# A nanobody against the Roseobacteraceae DUF6680 domain protein

Target, DUF6680 domain-containing protein from Roseobacteraceae (possibly one domain of it): MALESYFTIAAVLLSPLLAVQATKFLEKSAEKRSRRIAVYRTLMATRAQRLSPAHVEALNSIDLEFTDHGDKAIREAWKALLAHFSDRSYPENQKEQWVIRHIDLLVELLFEMGKRMGFEFDKTHIRTGIYSPQAFGDMEEEQAIVRRGVVEVLLGKRAVPIRIMQETHDDQNL

Starting nanobody, numbered sequentially from its first residue: QVQLVESGGGLVQVGGSLRLSCVVSGSVSSGGLMGWYRQAPGKRREMVADIFKSTLIYYAGSVKGRFTISRDNAKKTSYLQMNNVKPEDTGVYYCRLYDDGDYWGQGTQVTVSS

Structure prediction before any mutation:
């Protein structure tokens, strides 16, 4: 019995099976990479609008999409950011420090994600390389003041002053 | 079971120095966020300093330039070096580790005398 005949028969029987398995593996890996890049892209695009639903949803996807052994640095950075979100110990005179720390932890997370995804952005680029026009910041501040003012009125903590004005017919003739 | 044990607290004179240590025992990753917090009587607990990856460090404005946080990941230990202490630094100092859970020590008293 020729040994070559056994190898030929095995190759003919196994080759289609291996091809199907290789195709499934490659497709599954590409889908996984696409989902991971989508999370990263969303976080980078929204890093100046950290309260947007898209940003929050992408952060909450990290535990689902970054579970590999090589993603440990990403998970650690996300846990540090989570710890910061739950930190209620900043007094009123340290609220700016809370925001600064939030931004720095987010930059660290994005740096680790970018490095893992094959992007070479440094932390300075991540921090400063985004367009955020002053008008958007002014609008967000104005909206926050309005929301707080309305809540205070509805809760009875702030009054709305009114002034009753009356015109007389004398103003029209003289 | 994860436990945090603070040490190094005690009485220190104004302008003096004190070094706090926090040793973590149990099964934890080496990459968690470690921090120091303090609480004076009748006040809310406040952040003093924290450290992530031995290099990402934050200080409260009231202690910046006077206190230094560090960590030794091999020993699972966080340090708070308190220099030029002031009476307002008096309080109970707590070690925090945030990793797979949020862990706190029992606290160590620091008292600054004039």
């Amino acid at each position: 019995m020729a040994l070559e005949s056994y190898f030929t028969i095995a190759a003919v029987l196994l080759s289609p099976l291996l091809a199907v398995q290789a195709t499934k593996f490659l497709e599954k890996s590409a889908e996984k990479r696409s989902r991971r890049i989508a999370v990263y892209r969303t976080l980078m695009a929204t890093r100046a609008q950290r309260l947007s639903p898209a940003h929050v949803e992408a952060l909450n996807s990290i535990d689902l999409e970054f579970t590999d052994h090589g993603d440990k640095a990403i998970r650690e950075a996300w846990k540090a950011l989570l710890a910061h979100f739950s930190d209620r110990s900043y007094p009123e005179n340290q609220k700016e420090q809370w925001v600064i720390r939030h931004i720095d932890l987010l930059v660290e997370l994005l740096f680790e994600m970018g490095k893992r995804m094959g992007f070479e952005f440094d932390k300075t680029h991540i921090r400063t390389g985004i367009y955020s026009p002053q008008a958007f910041g002014d609008m967000e501040e104005e909206q926050a003041i309005v929301r707080r003012g309305v809540v205070e009125v509805l809760l009875g903590k702030r009054a709305v002053p009114i002034r009753i004005m009356q015109e007389t017919h004398d103003d029209q003739n003289l | 079971q994860v436990q945090l044990v603070e040490s190094g607290g005690g009485l220190v004179q104004v302008g003096g120095s004190l070094r706090l240590s926090c040793v973590v025992s149990g099964s934890v990753s080496s990459g968690g966020l470690m921090g120091w917090y303090r609480q004076a009587p009748g006040k809310r607990r406040e952040m003093v300093a924290d450290i992530f990856k031995s290099t990402l460090i934050y200080y409260a404005g009231s202690v910046k330039g006077r206190f230094t946080i560090s960590r030794d990941n091999a020993k699972k230990t966080s340090y708070l070096q308190m220099n030029n202490v002031k009476p307002e630094d008096t309080g109970v100092y707590y070690c925090r580790l945030y990793d797979d859970g949020d862990y706190w020590g029992q606290g160590t008293q620091v008292t600054v005398s004039s």

Nothing here was tested at the bench: the structures, and every effect on binding, are a model's predictions.

## K53 in CDR2 and Y98 in CDR3

The first mutant carries K53->N, in CDR2 of the nanobody. It scores below the starting design, which therefore stays the baseline. In the baseline, K53 lies against the target's E108 and forms salt bridges with both E108 and E112. For N53 the model finds no placement it trusts, so no replacement contacts can be read. The likely reason is charge: asparagine is polar but neutral, and cannot form a salt bridge with either of these two acidic target residues.

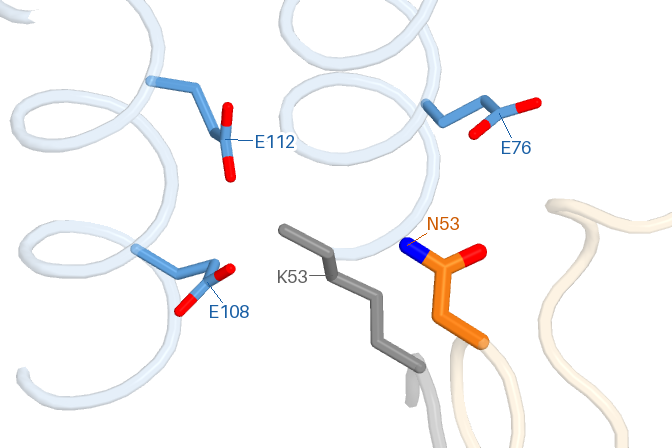
Close-up of K53->N with target residues E76, E108 and E112; the old side chain is gray, the new one orange and the target's residues blue. Each close-up shows one of several predicted models, with close polar atoms joined by dashes; only those that persist from model to model count as bonds in the text.

Y98->W changes a CDR3 residue, and predicted affinity falls; the baseline is unchanged. Y98 rests on the target's K79, L82 and A83, a mixed patch of one lysine and two nonpolar side chains. Tryptophan is also aromatic, but the model gives no reliable position for it here. Its larger size may be the problem, although without a trusted structure that remains a guess.

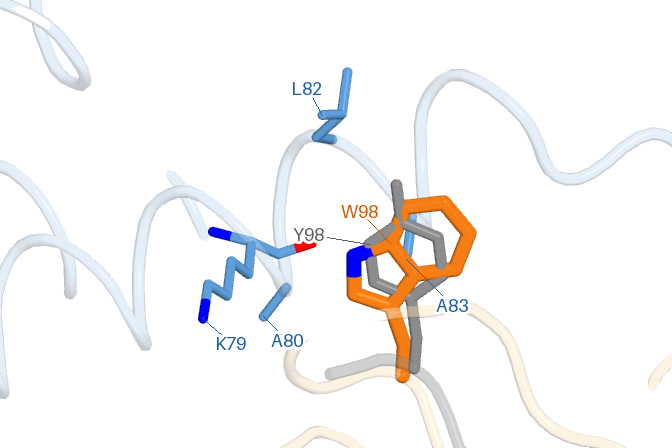
Close-up of Y98->W with target residues K79, A80, L82 and A83.

Y98->K puts a positive charge at the same CDR3 position. This mutant also scores below the baseline, which stays in place. The tyrosine's contacts with the target's K79, L82 and A83 are the ones at stake, and once more the model offers no dependable arrangement for the new side chain. A plausible cause is repulsion, since a lysine here would sit near the target's own K79, which carries the same charge.

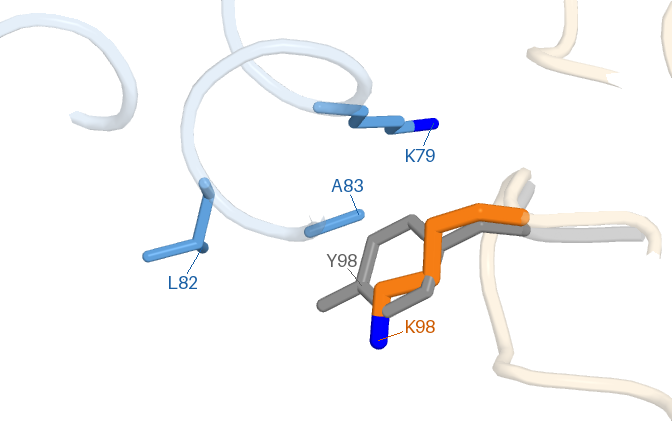
Close-up of Y98->K with target residues K79, L82 and A83.

With Y98->S, the side chain at this position becomes small and polar. The mutant scores level with the baseline, and the baseline is kept. S98 gives up the tyrosine's packing on K79, L82 and A83, and its side chain instead hydrogen-bonds to the backbone of the target's K79. Elsewhere, the backbone hydrogen bond from the nanobody's M47 to the target's S89 disappears, as does the packing of K53 on E108. The new hydrogen bond may offset part of what is lost. The result suggests that the tyrosine's broad contact is worth less than it looks.

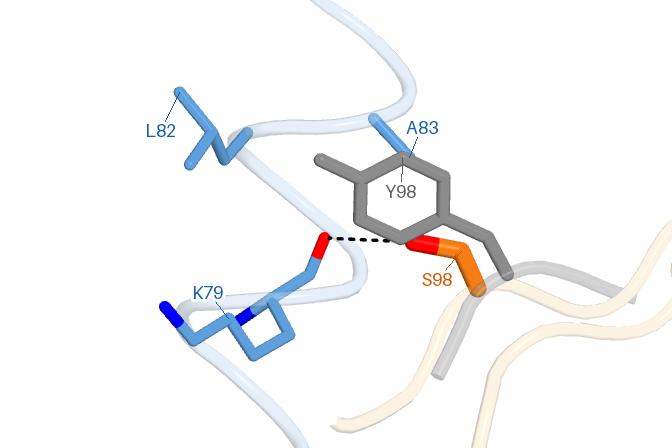
Close-up of Y98->S with target residues K79, L82 and A83.

## F52 in CDR2 and G31 in CDR1

F52->N replaces an aromatic residue in CDR2. Predicted affinity falls, so F52 remains in the baseline. The phenylalanine covers the target's E76, A77, A80 and E108, with the two alanines giving its ring a nonpolar surface. The model cannot place N52 with confidence. Asparagine is smaller and polar, so it probably cannot replace the ring's hydrophobic contact with those alanines.

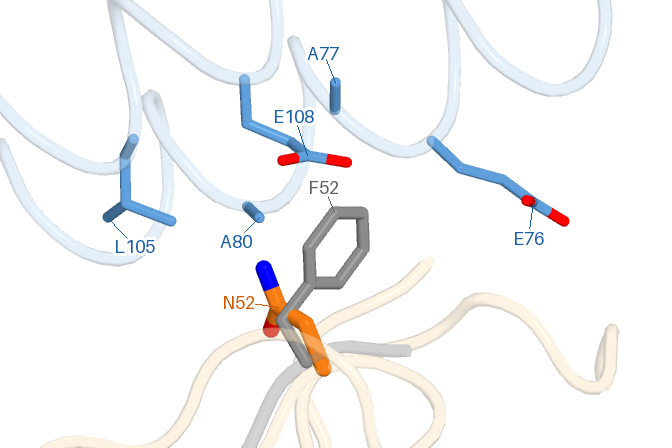
Close-up of F52->N, laid onto the earlier design's pose, with target residues E76, A77, A80, L105 and E108.

G31->P alters CDR1, at the edge of the contact area. The mutant scores about the same as the baseline, which is retained. Both the glycine and the proline make only marginal contact with the target's E76. Small shifts appear around them: the nanobody's S30 now packs on E76 and Y58 reaches I100, while Y98 loses L82. With so little direct contact before or after, a neutral result is unsurprising.

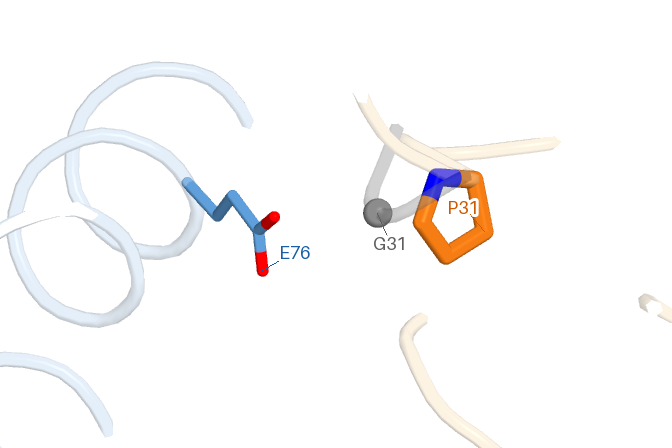
Close-up of G31->P with target residue E76.

## Positions 58 and 56 in CDR2, and R96 in CDR3

Y58->F removes a single hydroxyl group from a CDR2 side chain. The mutant scores above the baseline and becomes the new baseline. Y58 packs on the target's R101 and D104 and also hydrogen-bonds to D104. F58 keeps the packing on both, loses that hydrogen bond and adds contact with L105. Away from the mutation, M47 loses its backbone hydrogen bond to S89, and Y98 loses its contact with L82. The gain may reflect a less polar ring suiting the nonpolar L105, a benefit that outweighs the lost hydrogen bond in the model.

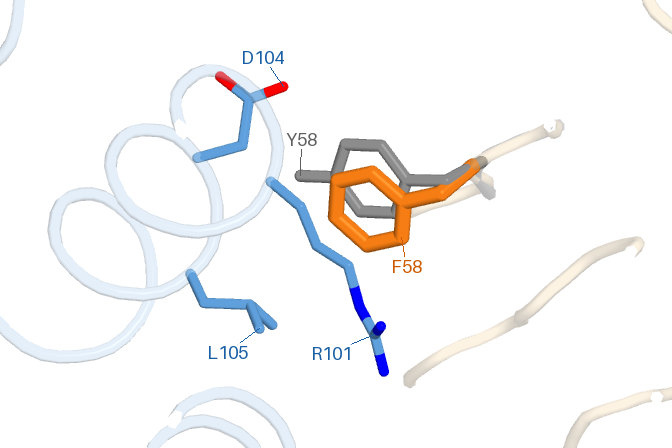
Close-up of Y58->F with target residues R101, D104 and L105.

R96->S shortens a CDR3 side chain and removes its charge. This mutant scores below the baseline, so R96 stays. In the starting design R96 forms a salt bridge with the target's D87; in the current baseline it makes only light contact with A83, S86 and D87. S96 has no lasting contact with the target at all. Serine is too short and has no charge to attract D87, which probably accounts for the drop even though the arginine's contacts look modest here.

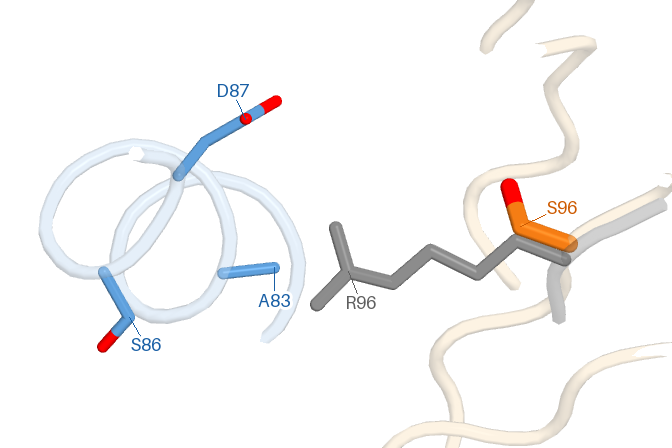
Close-up of R96->S with target residues A83, S86 and D87.

L56->S exchanges a greasy CDR2 side chain for a small polar one. Predicted affinity rises, and the mutant takes over as the baseline, now carrying F58 and S56. L56 packs on the target's D104 and L105. S56 instead hydrogen-bonds to R101 through both its side chain and its backbone, and it packs on E108. The neighborhood rearranges too: F58 leaves D104 and L105 for Q97 and I100, R96 gains a hydrogen bond to S86, and K53 loses its salt bridge with E108. A polar residue plausibly suits the charged R101 better than leucine does, but the shift of F58 may contribute as well.

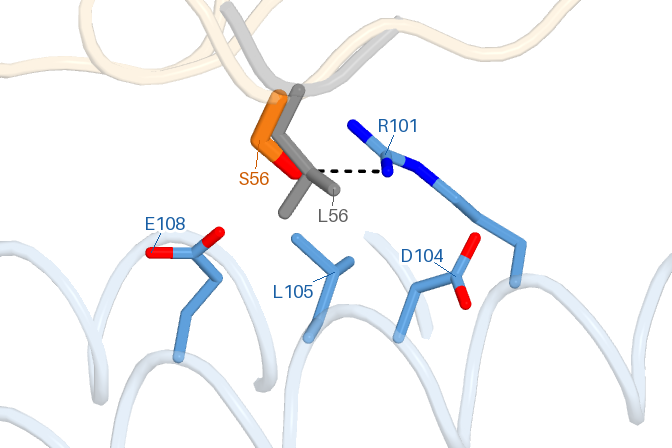
Close-up of L56->S with target residues R101, D104, L105 and E108.

## D102 in CDR3, D50 in CDR2 and L33 in CDR1

D102->H changes a CDR3 residue, and the mutant scores below the baseline, which does not change. Neither the aspartate nor the histidine holds any steady contact with the target. The one recorded difference lies elsewhere, where R96 loses its hydrogen bond to the target's S86. That loss may matter, but the contacts do not really explain the result.

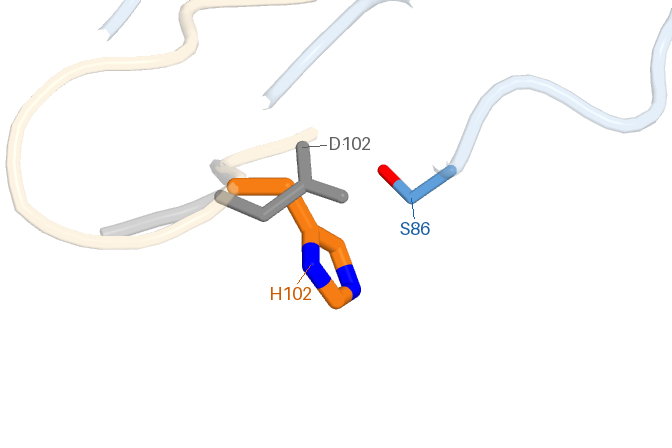
Close-up of D102->H with target residue S86.

D50->E lengthens an acidic CDR2 side chain while keeping its charge. Predicted affinity falls, and D50 is retained. Both residues form a salt bridge with the target's R101, so the attraction itself survives. The longer glutamate, however, comes close to the target's D87, which is also negative. S56 loses its backbone hydrogen bond to R101, R96 its hydrogen bond to S86, and Y98 its packing on L82. Repulsion between E50 and D87 is a reasonable explanation for at least part of the fall.

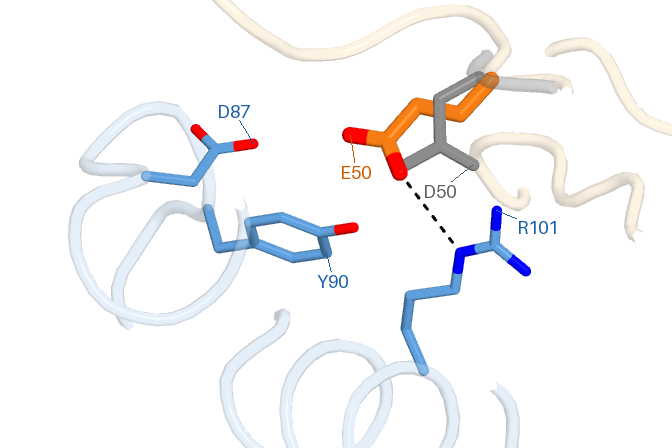
Close-up of D50->E with target residues D87, Y90 and R101.

L33->E places a negative charge in CDR1. The mutant scores far below the baseline, so the leucine stays. L33 packs on the target's A80, a small nonpolar contact. The model has no trustworthy position for E33. A charged side chain gains nothing from an alanine and loses the favorable company of water when pressed against one, which probably underlies the large drop.

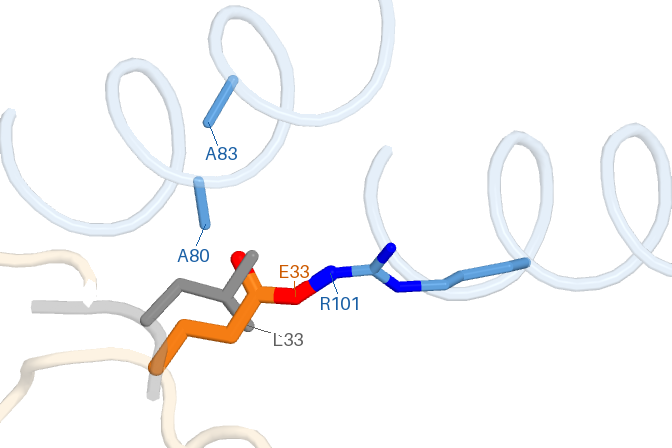
Close-up of L33->E with target residues A80, A83 and R101.

## D99 in CDR3, then positions 58 and 50 in CDR2

D99->M trades a charged CDR3 side chain for a nonpolar one. Its score matches the baseline's closely, and the baseline stands. D99 has only slight contact with the target's K79; M99 touches K79 just as lightly and also brushes E76. Despite the opposite charges of D99 and K79, their contact is too slight to suggest that much depends on it.

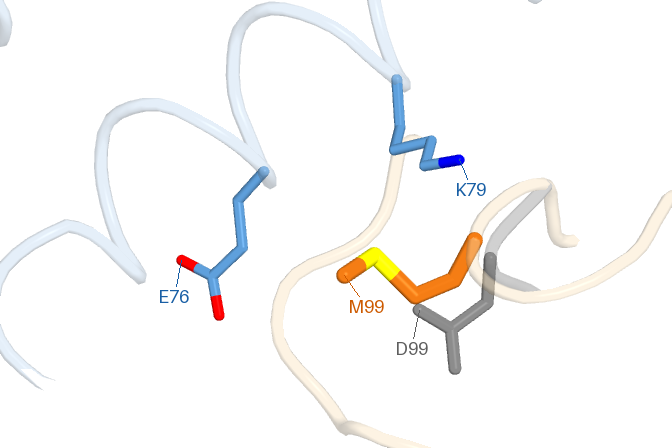
Close-up of D99->M with target residues E76 and K79.

F58->Q returns to position 58, now replacing the ring with a polar, flexible chain. The mutant scores on a par with the baseline, and F58 is kept. F58 packs on the target's Q97, I100 and R101, whereas Q58 holds only R101. Losing two neighbors at so little predicted cost suggests that an aromatic ring is not essential here, and that contact with R101 may be enough.

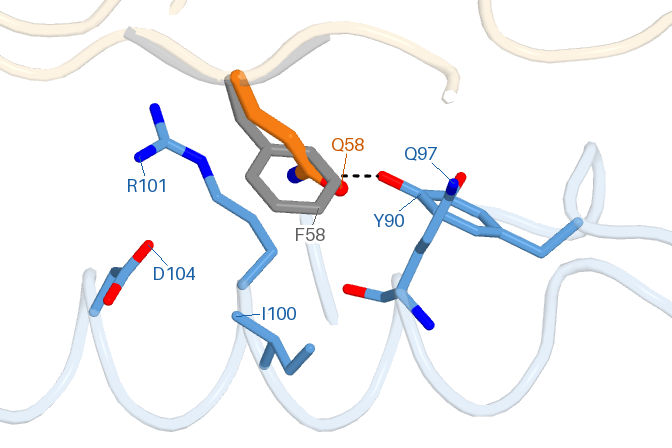
Close-up of F58->Q with target residues Y90, Q97, I100, R101 and D104.

D50->L removes both charge and polarity from position 50. The mutant scores far below the baseline, and D50 remains. The aspartate's salt bridge with the target's R101 has no counterpart in leucine, whose placement the model leaves unresolved. Leucine can neither pair with the arginine's charge nor hydrogen-bond to it, a likely reason for so large a fall.

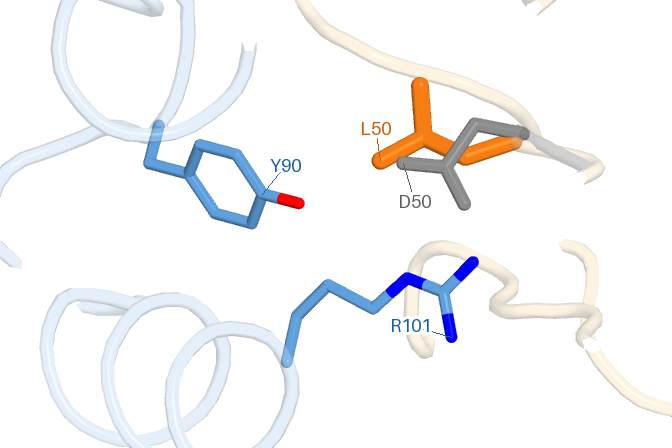
Close-up of D50->L, laid onto the earlier design's pose, with target residues Y90 and R101.

D50->N keeps the side chain short and polar but makes it neutral. This mutant scores above the baseline and replaces it. The salt bridge with the target's R101 is gone, yet N50 hydrogen-bonds to both R101 and Y90. The nanobody's G61 also gains a backbone hydrogen bond to Q94, while R96 loses S86 and Y98 loses L82. Hydrogen bonds to two target residues may be worth more here than one charged pair.

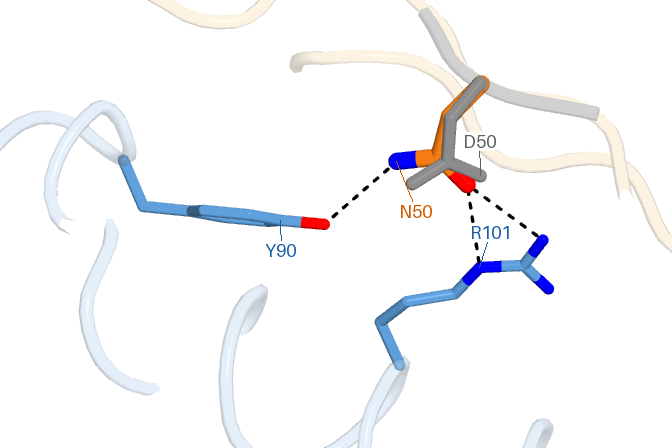
Close-up of D50->N with target residues Y90 and R101.

## The whole interface

The best design overall is this D50->N mutant, which combines Y58->F, L56->S and D50->N and scores far above the starting nanobody: QVQLVESGGGLVQVGGSLRLSCVVSGSVSSGGLMGWYRQAPGKRREMVANIFKSTSIFYAGSVKGRFTISRDNAKKTSYLQMNNVKPEDTGVYYCRLYDDGDYWGQGTQVTVSS

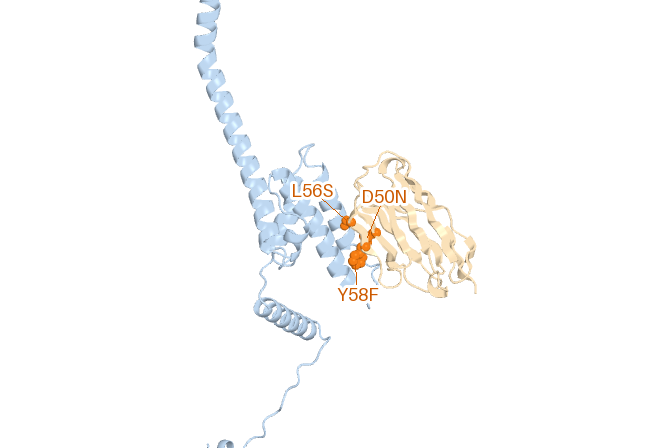
The whole final complex, with the target in pale blue, the nanobody in pale orange, and the side chains that differ from the start as orange spheres.

## What this target wants from a binder

The predictions favor a nonpolar center with polar and charged contacts around it. At the center, F52 covers the target's A77 and A80, and L33 also packs on A80. Asparagine at 52 and glutamate at 33 both score lower, so these positions should stay hydrophobic.

Around R101, the predictions favor short polar side chains. Position 50 does best with asparagine: glutamate brings a like charge near D87, and leucine offers no polar group. Serine at 56 scores above leucine, though F58 shifts at the same time. At 58, phenylalanine scores above tyrosine, but glutamine does about as well as phenylalanine, so the ring is useful rather than required.

Positive charge suits the acidic spots. K53 pairs with E112 in the final design, and R96 with D87; the neutral replacements tried at both positions score lower. At 98, near K79, tyrosine and serine are about equal, while lysine and tryptophan are best avoided. G31 and D99 tolerate the changes tried. D102 is better left alone, though its contacts do not show why.

Other contacts, including Y37 with D87, M47 with S89 and Y90, and D100 with K79, persist in the final model but were never varied, so their importance remains untested even by prediction.